Target, a thioredoxin from Alteribacillus: MENETSILLFSKEENLYEEKPYYQALLHLNKQCGNEEMNIKIVSANNNDLVKYLGIKTFPSLYVMEGKNMQSVYEGEADSFNIETFLKKNIRCEKGKEMND

Starting binder, an 82-residue minibinder: GEEEEEEEEEEEEEEEELQKKAVAKFDKLYDAADTLSSERLEKLAPALDKLLDKAVAQGLNRVAKAIQRAYKRFSIILLARN

Predicted complex (target, then binder):
């Protein structure tokens, strides 16, 4: 469990349309960068233990965790490009095209 | 009379019934989502995305909510399967 990267989207039913770009980004990232040491999960807000522990007050809320330590929180706009850019900056992504860039 | 009032009520009930039928269809998809293969879910997800946009544009809020619930369910399942 320690050293595993977890990407957690905390979701509320009342915000479902706003959450669409988050799902798009997470699904795309999972196809590009998924590996057994990285967990991408959508967590319902009714899981209050983590919400309470992290002090989450706005939804949707997107967290990058390394083990049980919070690495980063996304607080930008609901835009799949911005969300994916944030995620790629904050995780190790070895899979996919090793671009010549 | 009564028939004039029934005509207006019938139109409203018909439209509401159509929305209920659409909601029920997407709720059934939500319930069955975990029985679908990842390949099927991935093919259907863009269709749900487009249908959601249409429902929002048409002001069909109950239908839009049902579609988004299904889309969220698809996403949860796909991410859990890796």

The site centers on a helical stretch of the target, with exposed Leu16, Tyr17, Tyr23, Leu26 and Leu27, charged Lys20, and strand residues Ser11, Ile40 and Ile42 alongside. The binder meets it with its second and third helices. All structures and binding effects here are predictions, not measurements. Every swap is in the binder, and each mutant is compared with the parent sequence, the best design up to that point.

What do Arg69Lys and Lys72Ala do in the third helix? They are predicted to weaken binding. Lys69 keeps the salt bridge to target Glu13, and Ala72 still touches target Tyr23, but alanine cannot hydrogen-bond to target Ser11 as lysine does. That loss is the likelier cost.

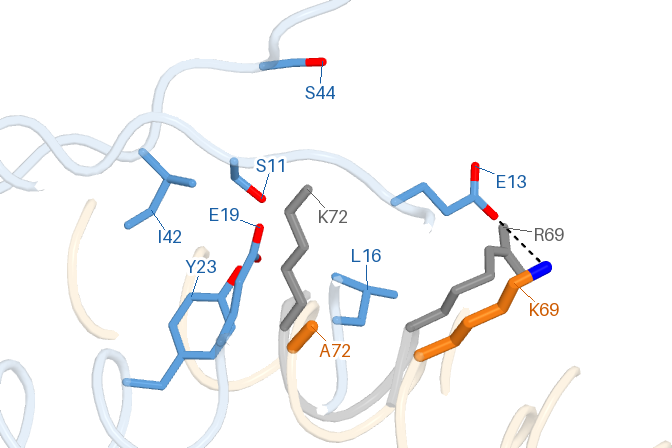
Lys72Ala and Arg69Lys near target Ser11, Glu13 and Tyr23, with old side chains gray, new ones orange and target residues blue. In every panel, a dashed line is a polar contact in that particular model; the discussion ignores those that don't recur across predictions.

How does a mutant with Leu52Phe, Ser75Arg and Ile76Val fare? It ranks worse, and its placement on the target is uncertain. In the parent, these positions touch target Tyr17, Tyr23 and Leu27, and Ile42, respectively. A long, charged arginine may fit poorly where a small serine meets greasy side chains.

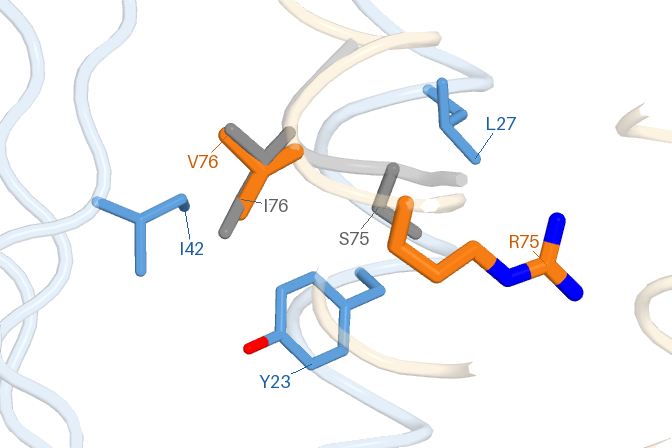
Ser75Arg and Ile76Val beside target Tyr23, Leu27 and Ile42.

What about Val56Arg, Lys65Asn, Leu79Phe and Asn82Gln? The calculation strongly disfavors them and finds no reliable binding arrangement. Positions 65 and 82 only graze the target, whereas Val56 rests on target Tyr17 and Leu79 nestles among target Leu26, Leu27, Asn30, Ile40 and Ile42. Adding charge or bulk at these nonpolar contacts could explain the drop.

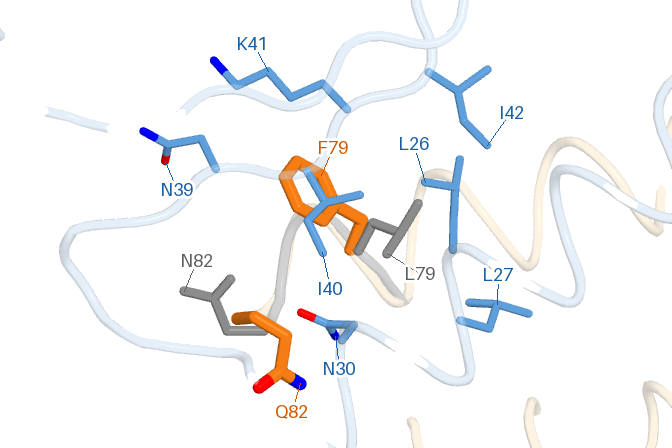
Leu79Phe and Asn82Gln, overlaid on the parent's pose, near target Leu26, Leu27, Asn30, Ile40 and Ile42.

What happens with Ile67Ala and Gln68Met? This mutant is predicted to bind more tightly and becomes the parent sequence. Position 67 has no lasting contact either way. Gln68 lies against target Leu16 and Tyr17, and Met68 extends that contact to Lys20 and Tyr23. A flexible, nonpolar chain probably suits this patch better than an amide, though Ala67 may contribute.

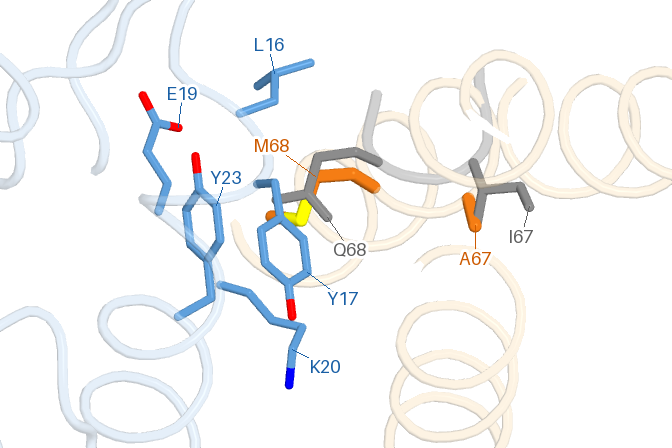
Gln68Met and Ile67Ala with target Leu16, Tyr17, Lys20 and Tyr23.

How do Asp49Ser, Leu52Tyr, Met68Leu and Lys72Gln compare? They rank worse. Ser49 hydrogen-bonds to target Lys20 but gives up aspartate's salt bridge there and its bond to target Gln24. Leu68 falls short of target Tyr23, and Gln72 trades target Ser11 for contacts with Leu16 and Tyr23. Tyr52 keeps leucine's partners, while binder Val56 loses target Tyr17. The cost may be shared.

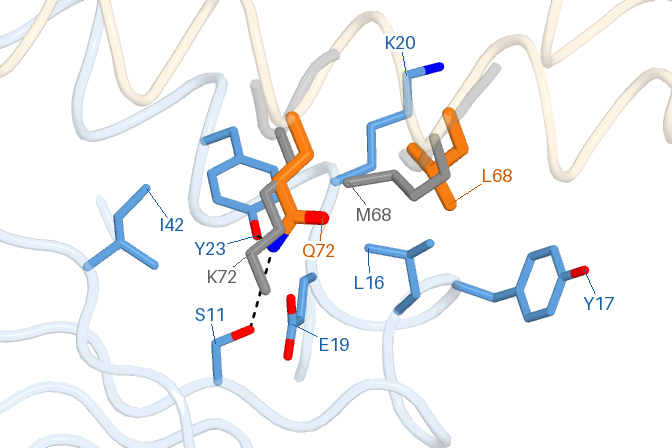
Met68Leu and Lys72Gln among target Ser11, Leu16, Tyr17, Lys20 and Tyr23.

What follows from Met68Phe with Lys72Tyr? Predicted binding is much weaker, with no dependable pose. Both original side chains are slender and flexible, and both lie against target Tyr23. Rigid rings one helical turn apart may crowd that surface.

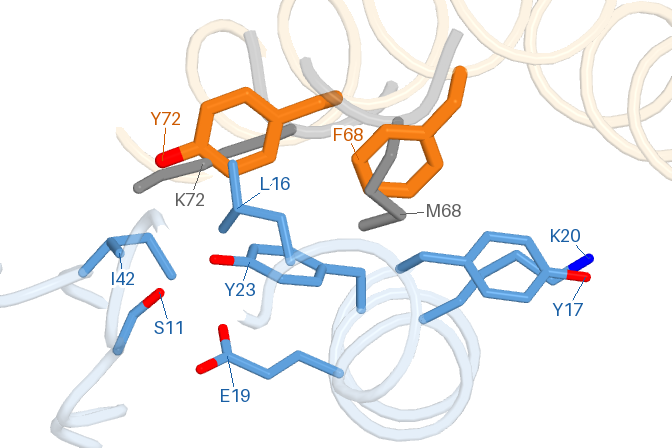
Met68Phe and Lys72Tyr near target Ser11, Leu16, Tyr17 and Tyr23.

And Val56Gly, Ser75Asn and Leu78Tyr? This mutant ranks far worse and cannot be placed with confidence. Glycine removes the side chain that meets target Tyr17 and tends to loosen helices. The other swaps put larger, polar groups where the parent touches target Leu27, which may also hurt.

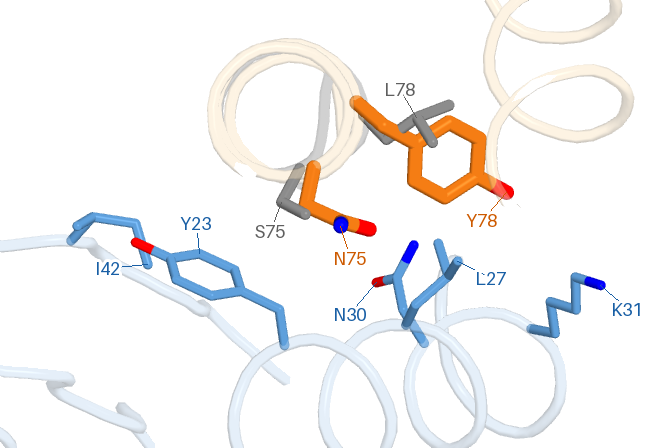
Ser75Asn and Leu78Tyr beside target Tyr23 and Leu27.

What do Asp49Phe and Leu52Met do in the second helix? The pair is disfavored by the calculation. Phe49 lies against target Lys20 and Gln24 but cannot form aspartate's salt bridge or hydrogen bond. Met52 keeps target Lys20 and loses Tyr17. Binder Met68, Tyr71 and Ser75 also shed contacts while Lys65 gains target Glu13, suggesting that the interface shifts.

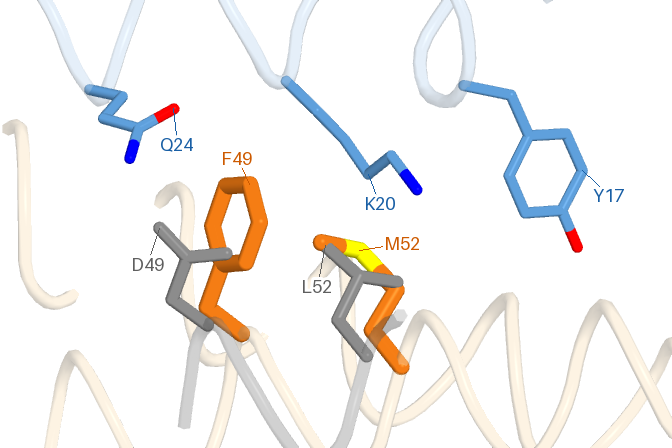
Asp49Phe and Leu52Met with target Tyr17, Lys20 and Gln24.

What is the effect of Lys25Tyr, Leu60Tyr and Tyr71Phe? Predicted binding is about the same, and the parent stays. Positions 25 and 60 make no steady contact. Phe71 holds tyrosine's contacts with target Lys20 and Tyr23 and adds Leu27, so the hydroxyl appears dispensable.

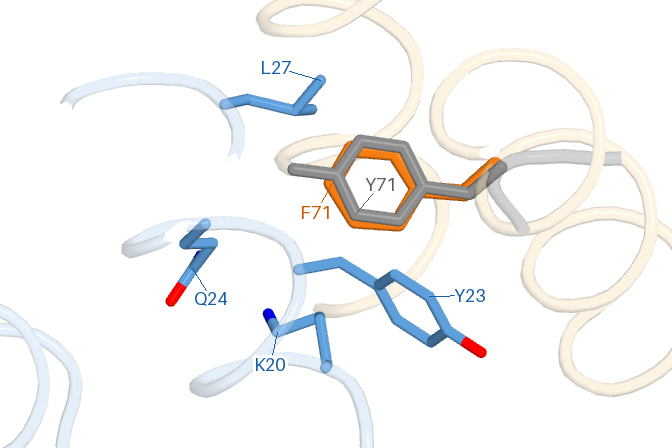
Tyr71Phe near target Lys20, Tyr23 and Leu27.

How does Tyr71Phe fare alongside Asp53Lys and Ile76Val? The mutant is predicted to bind more weakly. Asp53 forms a salt bridge with target Lys20, and Lys53 instead puts a positive charge beside it. Since Phe71 keeps its partners and Val76 still touches target Ile42, repulsion is the most plausible cause.

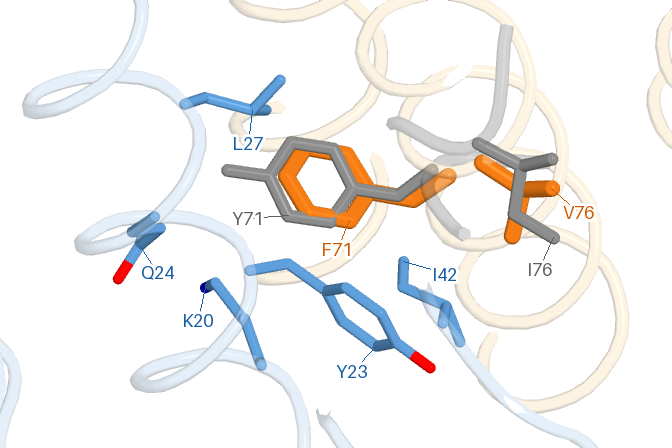
Tyr71Phe and Ile76Val with target Lys20, Tyr23, Gln24 and Ile42.

What about Asp31Lys, Leu44Tyr, Leu52Val and Tyr71Phe? Together they are predicted to strengthen binding, and all four enter the parent sequence. Positions 31 and 44 lack steady target contacts. The smaller Val52 still meets target Tyr17 and Lys20, and Phe71 again reaches Leu27. Binder Ala64 and the backbone-mediated hydrogen bond of Lys65 now engage target Tyr17, while Lys72 gains a salt bridge to target Glu19. The helices may seat more snugly, but no single swap can be credited.

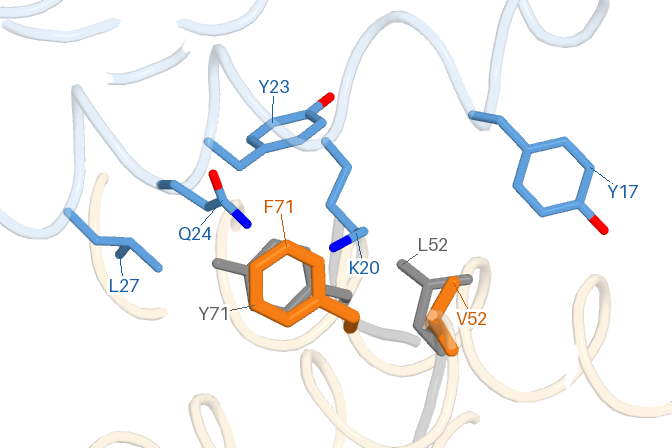
Tyr71Phe and Leu52Val among target Tyr17, Lys20, Tyr23 and Leu27.

What comes of Glu4Asp, Leu29Met and Val56Leu? The calculation favors this mutant, which becomes the parent sequence. Only position 56 steadily touches the target, at Tyr17 both before and after. Leucine may cover the ring better and is more comfortable in a helix than valine, but the contacts alone do not explain the gain.

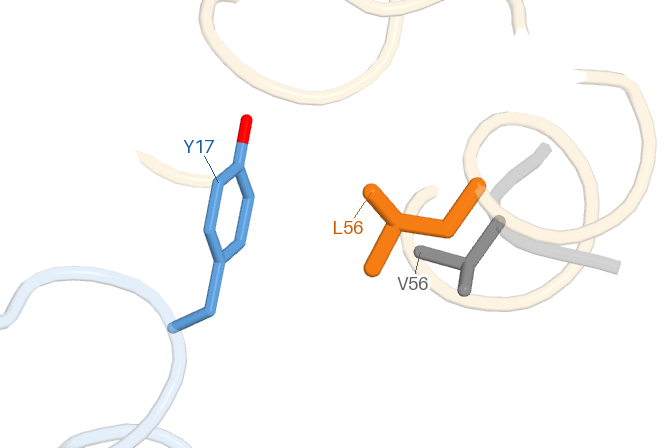
Val56Leu beside target Tyr17.

How do Val52His, Phe71His and Leu79Phe fare? They rank far worse, leaving the pose uncertain. The histidines bring polar rings to nonpolar contacts around target Tyr17, Tyr23 and the stem of Lys20. Phe79 appears in another sharply disfavored mutant, hinting that the hollow by target Leu26, Leu27 and Ile40 suits leucine better.

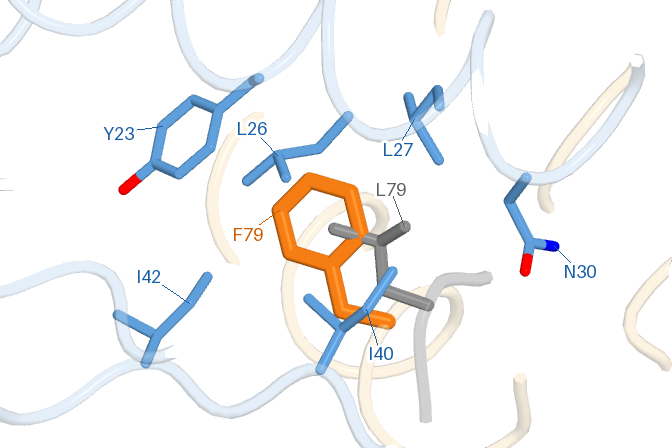
Leu79Phe among target Leu26, Leu27, Asn30 and Ile40.

What do Val52Ile, Asn61Gln and Lys72Gly do? They are predicted to weaken binding greatly. Ile52 keeps valine's partners, and position 61 still just brushes target Tyr17. Gly72, however, loses the hydrogen bond to target Ser11, the salt bridge to Glu19 and most contact with Tyr23. It is the likeliest cause, and may also destabilize the helix.

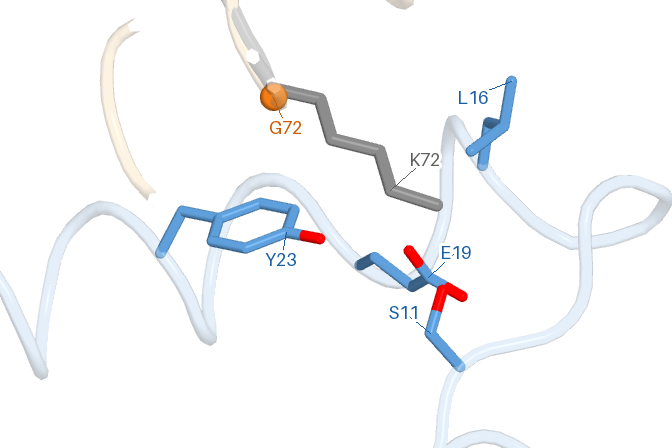
Lys72Gly near target Ser11, Glu19 and Tyr23.

What happens with Gln19Ala and Ala32Asn in the first helix? The ranking is essentially unchanged, so the parent is kept. Neither position holds a target contact before or after, which fits the lack of effect.

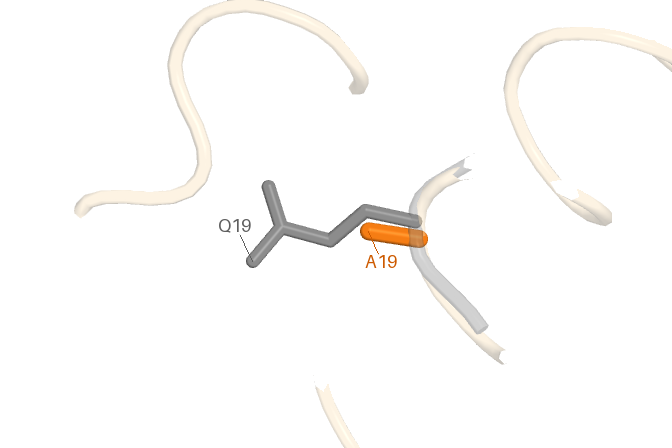
Gln19Ala, with no target residue close enough to be drawn.

How do Asp49Glu, Leu56Met, Ala64Val and Asn82Asp compare? This mutant is predicted to bind more weakly. Glu49 keeps the charge and the bond to target Gln24 but misses Lys20, so length seems to matter too. Met56 and Val64 still touch target Tyr17. Asp82 bonds to target Asn30, giving up Asn35 and the Met38 backbone. Binder Leu79 picks up target Ile42, but Lys65 loses its bond to target Tyr17 and Lys72 its bridge to Glu19.

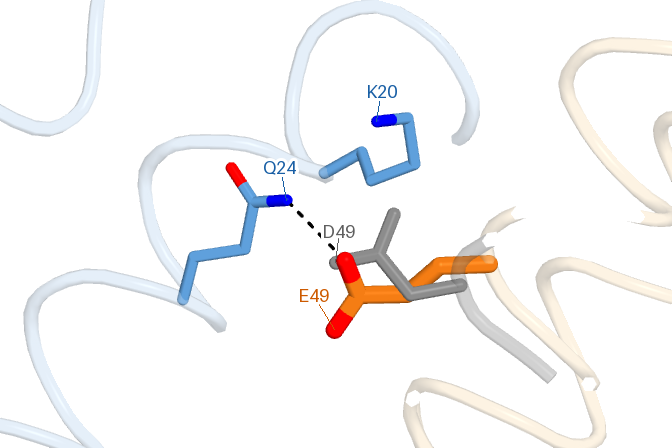
Asp49Glu with target Lys20 and Gln24.

The best design carries Glu4Asp, Leu29Met, Asp31Lys, Leu44Tyr, Leu52Val, Val56Leu, Ile67Ala, Gln68Met and Tyr71Phe. It ranks far better than the start, and its interface is modelled with confidence.

Its sequence: GEEDEEEEEEEEEEEEELQKKAVAKFDKMYKAADTLSSERLEKYAPALDKLVDKALAQGLNRVAKAAMRAFKRFSIILLARN

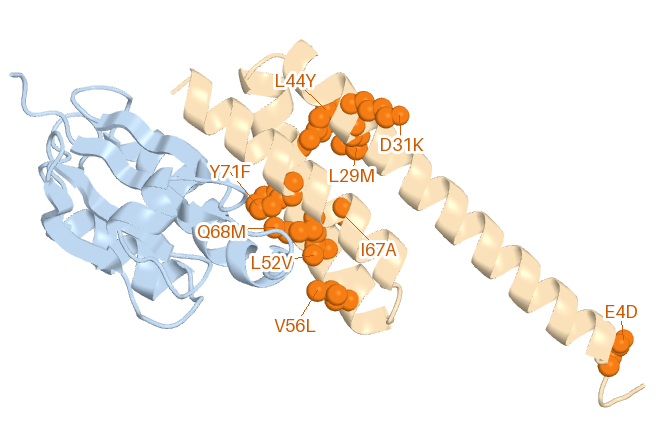
The whole final complex, with the target pale blue, the binder pale orange and side chains that differ from the start as orange spheres.

Against this target, the predictions favor a closely fitted nonpolar face held by a few well-placed charges, although swaps made in groups leave each position's share uncertain. Binder Val52, Leu56 and Ala64 gather around target Tyr17, flexible Met68 spans target Leu16 to Tyr23, and Phe71 adds a ring against Tyr23. Small Ser75 and aliphatic Ile76, Leu78 and Leu79 cover the patch around target Leu27, Ile40 and Ile42. Aspartates at 49 and 53 pair with target Lys20, and Lys72 reaches target Ser11 and Glu19 while lying on Tyr23.

The calculation disfavors mutants that replace Asp49 or Lys72, put a positive charge at 53, enlarge Ser75, or bring rings to 52, 68, 78 or 79. Glycine at the contacting helix positions 56 and 72 is also best avoided.